Stepwise mutation of a minibinder

The target was a cyclic nucleotide-binding domain-containing protein from Actinomycetota.

Target sequence: MVAKTPVEMLAAVDLFTVLTKKEVKKIHDAGKDVQFRAGRTIVSEGETGVGFHLIMQGKAKVTVNGRLRATLGPGDYFGEMAIIDRGPRSATVTAETDVQTLGIASWDFMPVLSENFEMCRKIMVELSRRLRGAEKSLTH

Starting binder sequence: MKRKLTDEEREFLIKAVRKLKKSFTDFKDNLERTGKGSPKLIEFIKERIKELEEQLKALKEAQQ

The two are predicted to dock like this:
């Protein structure tokens, strides 16, 4: 058993690495435990997603156009753009076993971000930086 | 510029920039609608949106 706390697991989320531990705790406290039975589709490709999910227990599959892209387990996550984005999901995530997540809806993020200017600034700068990095990689 | 983007690469980036711009815009609009978010935060988000608009315009002009 790998014994990381939910806050420690959340702090390792790539987008949240720019945040302090105190800031990550505020995000954690806005979340809820969510349960999915094996076989349940958690999010569908093209669907308007409403949340970020950090897997606490179980395994899930990520597919795009029916093709397996990844298998997720404890500590893995999906939907980090849900912090500020209600747009359609780019992949389907299906519970392979029973799955428990720390789930955080975009509207649960709103109070956290609106009340914490520095957190919001860090997240938006990091998202912008990633987009510029992707463009730079393509232009060499 | 280092090299020219292919049409496929350019369209991919255009879609990515549009998606992020929409996300920041939707977030800003929600803060304004609900009365959450300080004037300083709203202005910061507007500046981020403006930067994305400029990037989008540059990508579209290279397409022409």
């Amino acid at each position: 058993m790998v014994a990381k706390t939910p806050v420690e697991m959340l702090a390792a989320v790539d987008l949240f690495t720019v945040l302090t531990k105190k800031e990550v705790k505020k995000i954690h406290d806005a979340g809820k435990d969510v349960q999915f039975r094996a076989g349940r589709t958690i999010v569908s490709e093209g669907e308007t997603g409403v949340g970020f999910h950090l897997i606490m227990q179980g395994k899930a599959k990520v597919t795009v156009n029916g093709r397996l892209r990844a298998t997720l387990g404890p500590g893995d996550y999906f939907g980090e753009m849900a912090i500020i984005d209600r747009g359609p999901r780019s992949a389907t995530v299906t519970a392979e076993t029973d799955v428990q997540t720390l789930g955080i809806a975009s509207w649960d993020f709103m109070p956290v971000l609106s009340e914490n200017f520095e957190m919001c600034r860090k997240i938006m700068v990091e998202l912008s930086r990633r987009l510029r990095g992707a463009e730079k990689s393509l232009t060499h | 510029m280092k090299r020219k983007l292919t049409d496929e690469e350019r369209e991919f980036l255009i879609k990515a920039v549009r998606k992020l711009k929409k996300s920041f815009t939707d977030f800003k609009d929600n803060l304004e609608r609900t009365g959450k978010g300080s004037p300083k935060l709203i202005e910061f988000i507007k500046e981020r949106i403006k930067e994305l608009e400029e990037q989008l315009k540059a990508l579209k002009e290279a397409q022409q």

All structures and rankings here came from computational predictions of the interface, not from measurements.

1. Lys19Glu ranked lower than the starting design. Lys19, in the binder's first helix, had lain just within reach of target Asp85 and Pro88, and the mutant could not be placed reliably. Repulsion between glutamate and Asp85 was a plausible cause.

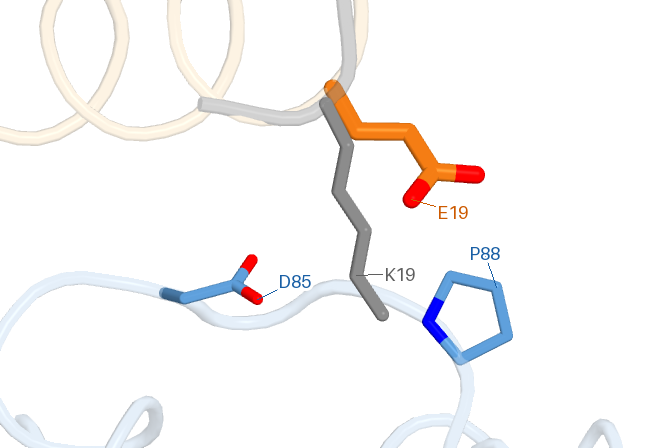
Lys19Glu is overlaid on the earlier pose, with the old side chain gray, the new one orange, and target Asp85 and Pro88 blue. Here and below, any dashes link polar atoms that lie close in one sampled model; the text follows the consensus of the predictions, so the two can differ.

2. Gly37Ser scored below the starting design and left the binding mode uncertain. This loop glycine had no stable target contact, so contacts did not explain the result. The loop may have needed a backbone conformation most accessible to glycine.

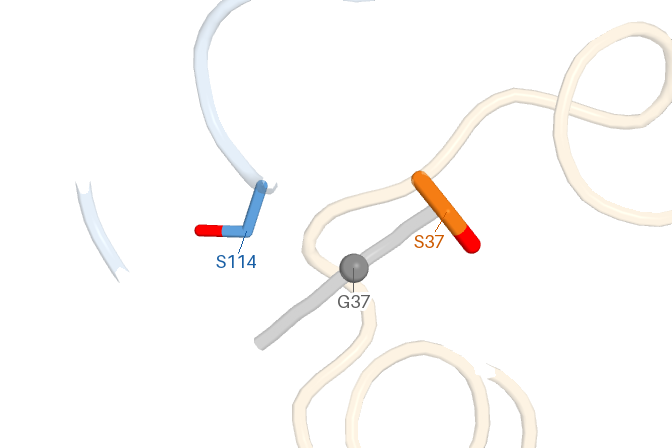
Gly37Ser is shown with target Ser114.

3. Leu13Tyr + Gly37His was predicted to be deleterious, and no dependable complex emerged. Leu13, in the first helix, had rested against target Ala134, Glu135 and Leu138. Tyrosine may have been too bulky there, although losing the loop glycine could also have been responsible.

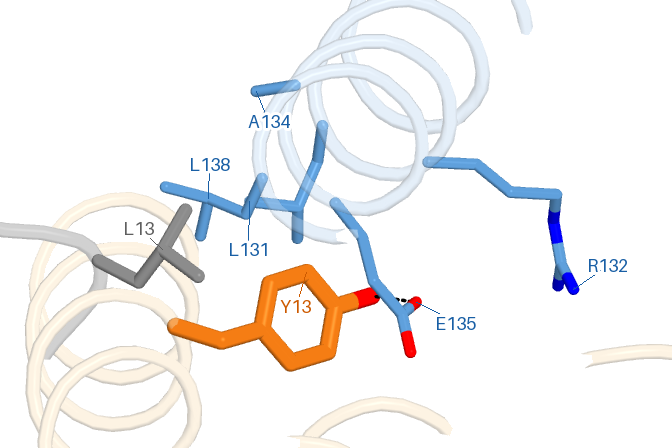
Leu13Tyr is shown with target Leu131, Ala134, Glu135 and Leu138.

4. Phe24Tyr + Gln55Ile lowered the predicted affinity and gave no clear pose. Phe24, in the first helix, had contacted target Ile84, Met124 and Leu127, while Gln55, in the second, had hydrogen-bonded to target Glu135. Either burying a hydroxyl among nonpolar groups or removing the amide could have been costly.

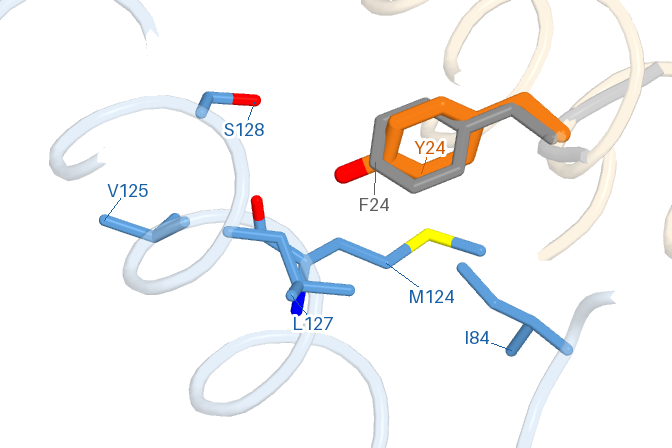
Phe24Tyr is overlaid on the earlier pose beside target Ile84, Met124 and Leu127.

5. Phe27Lys was inferior by the score, and its placement was unreliable. The first-helix ring had nestled among target Met110, Leu113, Cys120 and Met124. Lysine probably sacrificed that packing and brought a charge to a surface unable to compensate for its lost hydration.

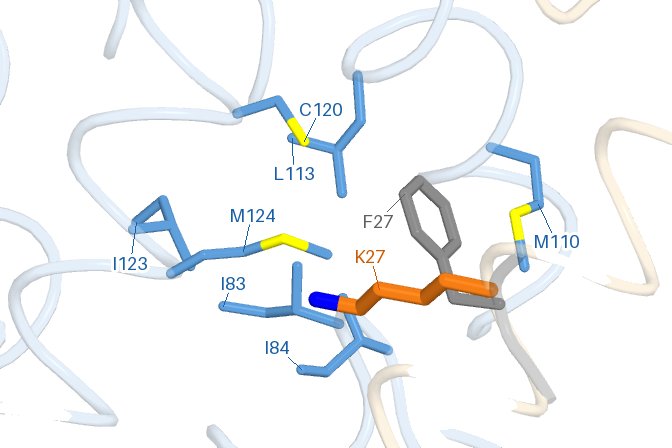
Phe27Lys is overlaid on the earlier pose among target Met110, Leu113, Cys120 and Met124.

6. Asn30Pro + Lys40Phe ranked lower, so the starting design remained in place. Asn30, in the first helix, had touched target Met110, and Lys40, in the second, target Phe117. No convincing complex was predicted. Proline may have disrupted the helix, but its effect was not isolated.

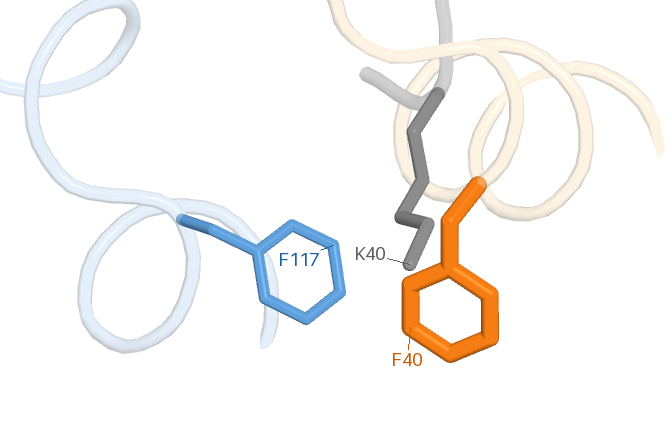
Lys40Phe is shown with target Phe117.

7. Asn30Asp + Lys40Arg ranked higher and became the best design so far. Asp30 kept the contact with target Met110 and added a salt bridge to target Arg86, while Arg40 lay against target Phe117 as lysine had. The new charge pair offered a reasonable explanation, although either mutation could have contributed.

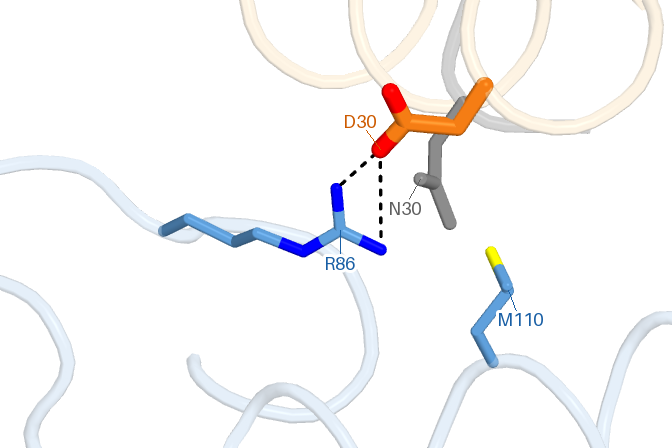
Asn30Asp is shown with target Arg86 and Met110.

8. Arg48Ser + Leu52Met scored below the step 7 design, with an unsettled binding mode. In the second helix, Arg48 had leaned on target Met124, and Leu52 had grazed target Ser128 and Leu131. Serine was perhaps too short to replace arginine's packing, though the methionine may also have fitted poorly.

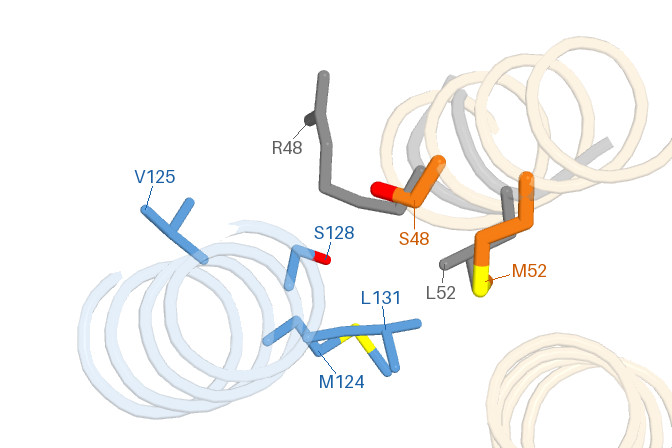
Arg48Ser + Leu52Met is shown with target Met124, Val125, Ser128 and Leu131.

9. With Phe24Tyr + Gln55Tyr, predicted affinity was lower and the pose was doubtful. As in step 4, the pair altered both the ring facing target Ile84, Met124 and Leu127 and the amide bonded to target Glu135. The shared Tyr24 was suspect, but both variants also lacked Gln55.

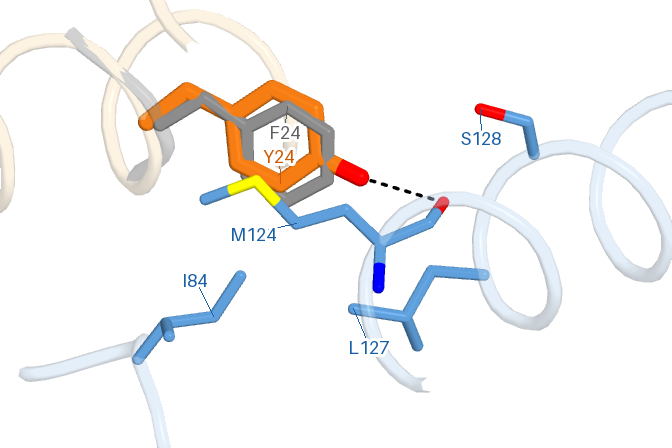
Phe24Tyr is shown with target Ile84, Met124, Leu127 and Ser128.

10. Arg40Tyr was predicted to be deleterious. Arginine had lain against target Phe117, whereas the tyrosine variant had no well-defined interface. An aromatic neighbor thus did not guarantee a good site for another ring, and a flexible, positive side chain seemed more suitable.

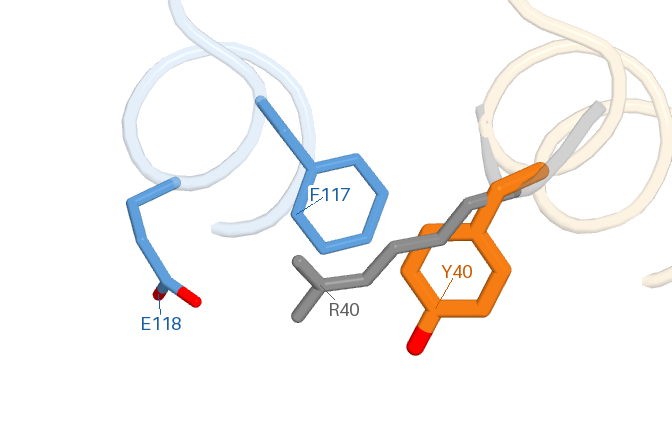
Arg40Tyr is shown with target Phe117 and Glu118.

11. Ile45Thr scored above the best design so far and was carried forward. This second-helix position touched target Met124 both before and after, so the contacts did not account for the gain. Threonine preserved isoleucine's beta-branching in a smaller, more polar side chain.

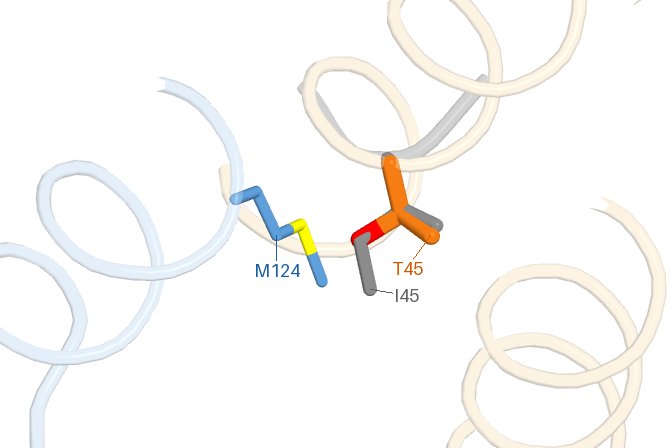
Ile45Thr is shown with target Met124.

12. Phe24Trp ranked far lower than the step 11 design and could not be positioned with confidence. Tryptophan retained aromatic character, but its larger ring system probably did not fit where phenylalanine had met target Ile84, Met124 and Leu127.

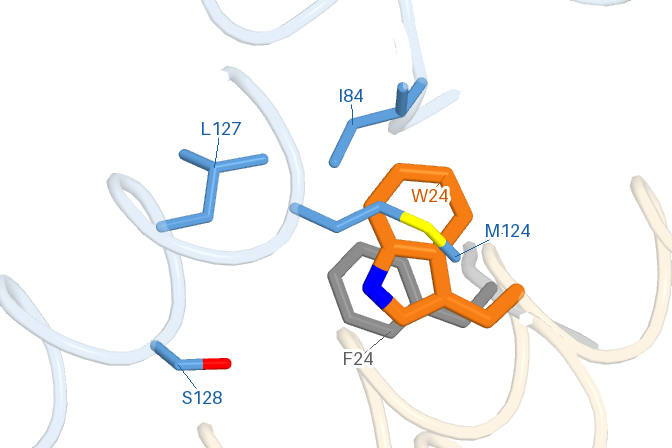
Phe24Trp is shown with target Ile84, Met124, Leu127 and Ser128.

13. Val17Pro + Leu20Ile was inferior by the score. Both first-helix positions still touched target Leu131, and Ile20 retained the contact with target Leu127. Elsewhere, binder Phe12 replaced Glu9 against target Leu138, and binder Arg3 lost a backbone hydrogen bond to target Thr139. Proline, which lacks a backbone amide hydrogen, may have distorted the helix, though isoleucine could have contributed.

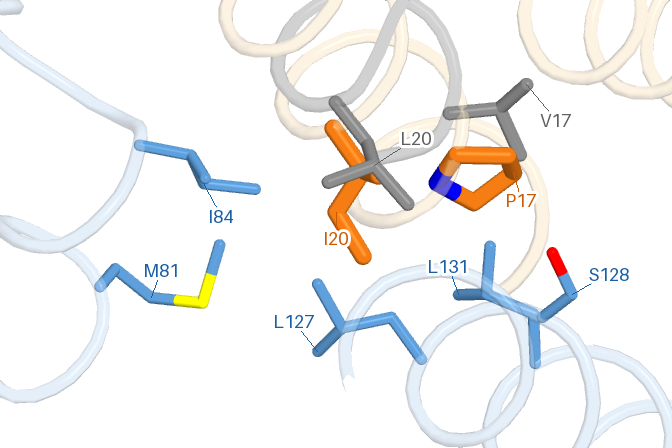
Val17Pro + Leu20Ile is shown with target Ile84, Leu127 and Leu131.

14. Arg40Glu + Gln55Ala gave a far lower predicted affinity and no reliable pose. Arg40 had contacted target Phe117, while Gln55 by then only brushed target Leu131, Arg132 and Glu135. The charge reversal, near target Glu118, may have been unfavorable, but it was not separated from the shortening of Gln55.

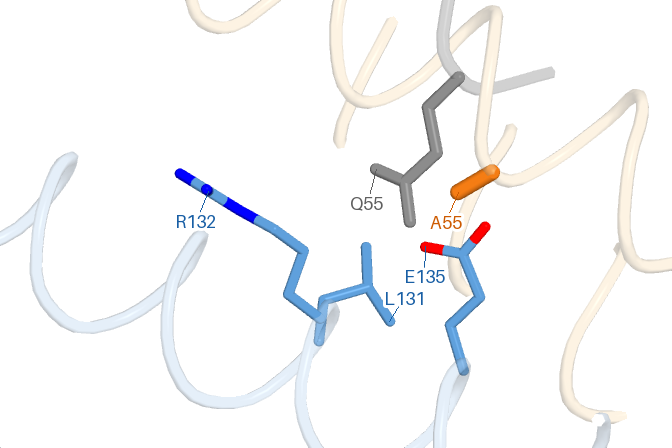
Gln55Ala is shown with target Leu131, Arg132 and Glu135.

15. Leu31Asn was predicted to be beneficial and was retained. Leucine, late in the first helix, had rested on target Met110 and Ser114; asparagine instead hydrogen-bonded to Ser114. Giving that serine a polar partner apparently outweighed the lost packing.

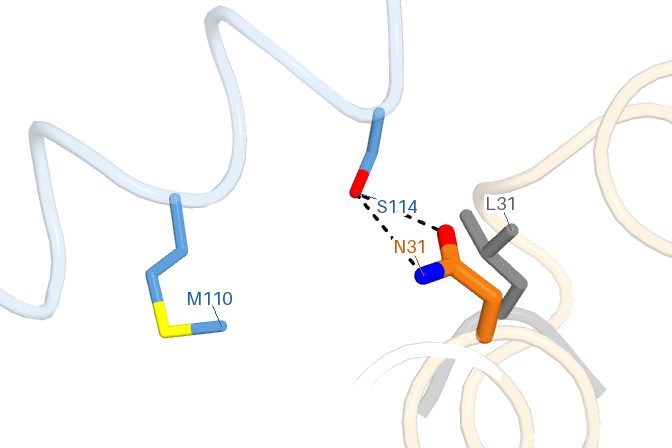
Leu31Asn is shown with target Met110 and Ser114.

16. Phe24Asp scored far below the step 15 design, and no credible complex remained. It replaced the ring against target Ile84, Met124 and Leu127 with a short, charged group, which probably could neither fill the space nor tolerate burial.

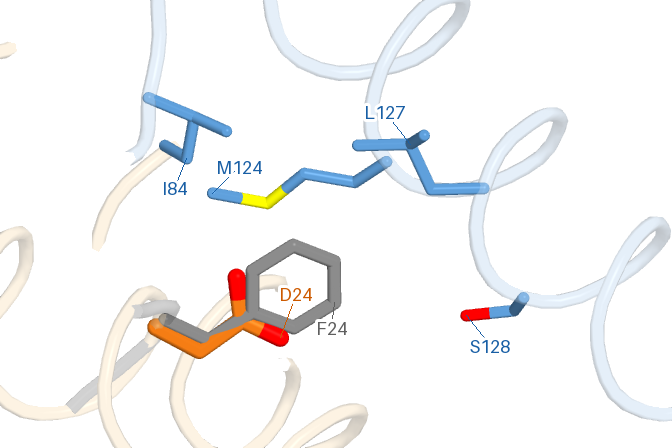
Phe24Asp is overlaid on the earlier pose beside target Ile84, Met124 and Leu127.

17. Leu5Gln + Phe12Glu was superior by the score and was kept. Early in the first helix, Leu5 had touched target Leu138 and Thr139, whereas Gln5 made no lasting contact, nor did either residue at position 12. Binder Arg3 also lost its hold on those target residues. In exchange, binder Arg10 reached target Leu138, binder Leu13 met target Leu131, and binder Gln55 hydrogen-bonded to the Leu131 backbone. The benefit therefore seemed indirect and could not be assigned to either mutation alone.

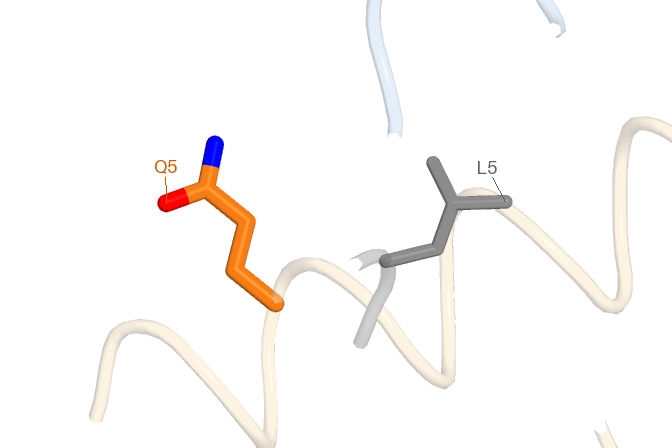
Leu5Gln is shown with the old binder overlaid on the new pose and no target residue close enough to draw.

18. Phe24Leu + Phe27Tyr ranked far lower than the step 17 design, with an uncertain placement. Phe24 had contacted target Met124 and Leu127, and Phe27 target Met110, Leu113, Cys120 and Met124. Leucine may have underfilled one site, or tyrosine may have buried an unpaired hydroxyl in the other.

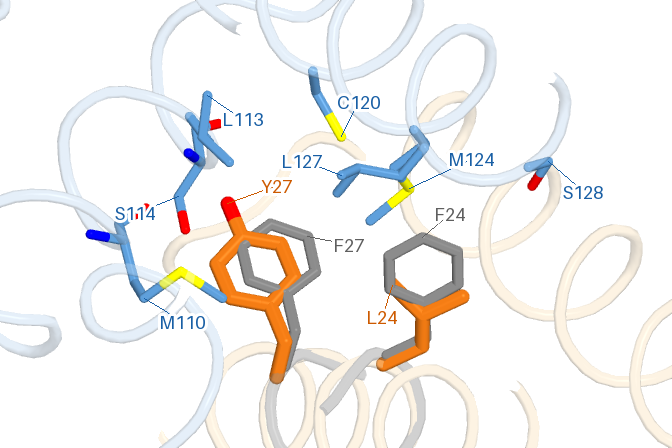
Phe24Leu + Phe27Tyr is overlaid on the earlier pose among target Met110, Leu113, Cys120, Met124 and Leu127.

The best design overall came from step 17 and carried Leu5Gln + Phe12Glu + Asn30Asp + Leu31Asn + Lys40Arg + Ile45Thr. It ranked far higher than the starting design, and its interface was predicted with confidence.

Final binder sequence: MKRKQTDEEREELIKAVRKLKKSFTDFKDDNERTGKGSPRLIEFTKERIKELEEQLKALKEAQQ

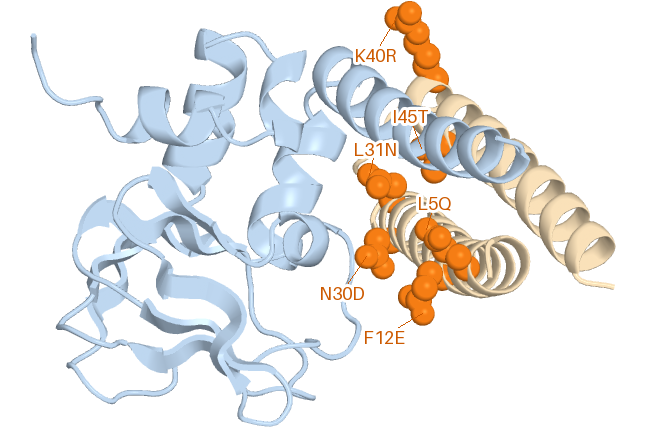
The final complex is shown with the target pale blue, the binder pale orange, and side chains that differ from the start as orange spheres.

The predictions favored a hydrophobic center, with binder Phe24 and Phe27 against target Met110, Leu113, Cys120, Met124 and Leu127. Every variant that altered either phenylalanine ranked lower. Binder Leu13, Val17 and Leu20 extended the packing around target Leu131. On the second helix, Leu41 and Phe44, which were never varied, covered target Cys120 and Phe117 respectively, while Thr45 and Arg48 met target Met124.

Around this center, the favored design had matched polar partners: binder Lys19 with target Asp85, binder Asp30 with target Arg86, binder Asn31 with target Ser114, and binder Gln55 with target Glu135 and the Leu131 backbone. It also had arginine at binder position 40 and polar residues at 5 and 12, although these were introduced only in paired mutations. The predictions argued against charge at binder positions 24 and 27, a larger ring at 24, glutamate at 19, tyrosine at 40 and replacement of Gly37, and, less conclusively, against proline within the first helix.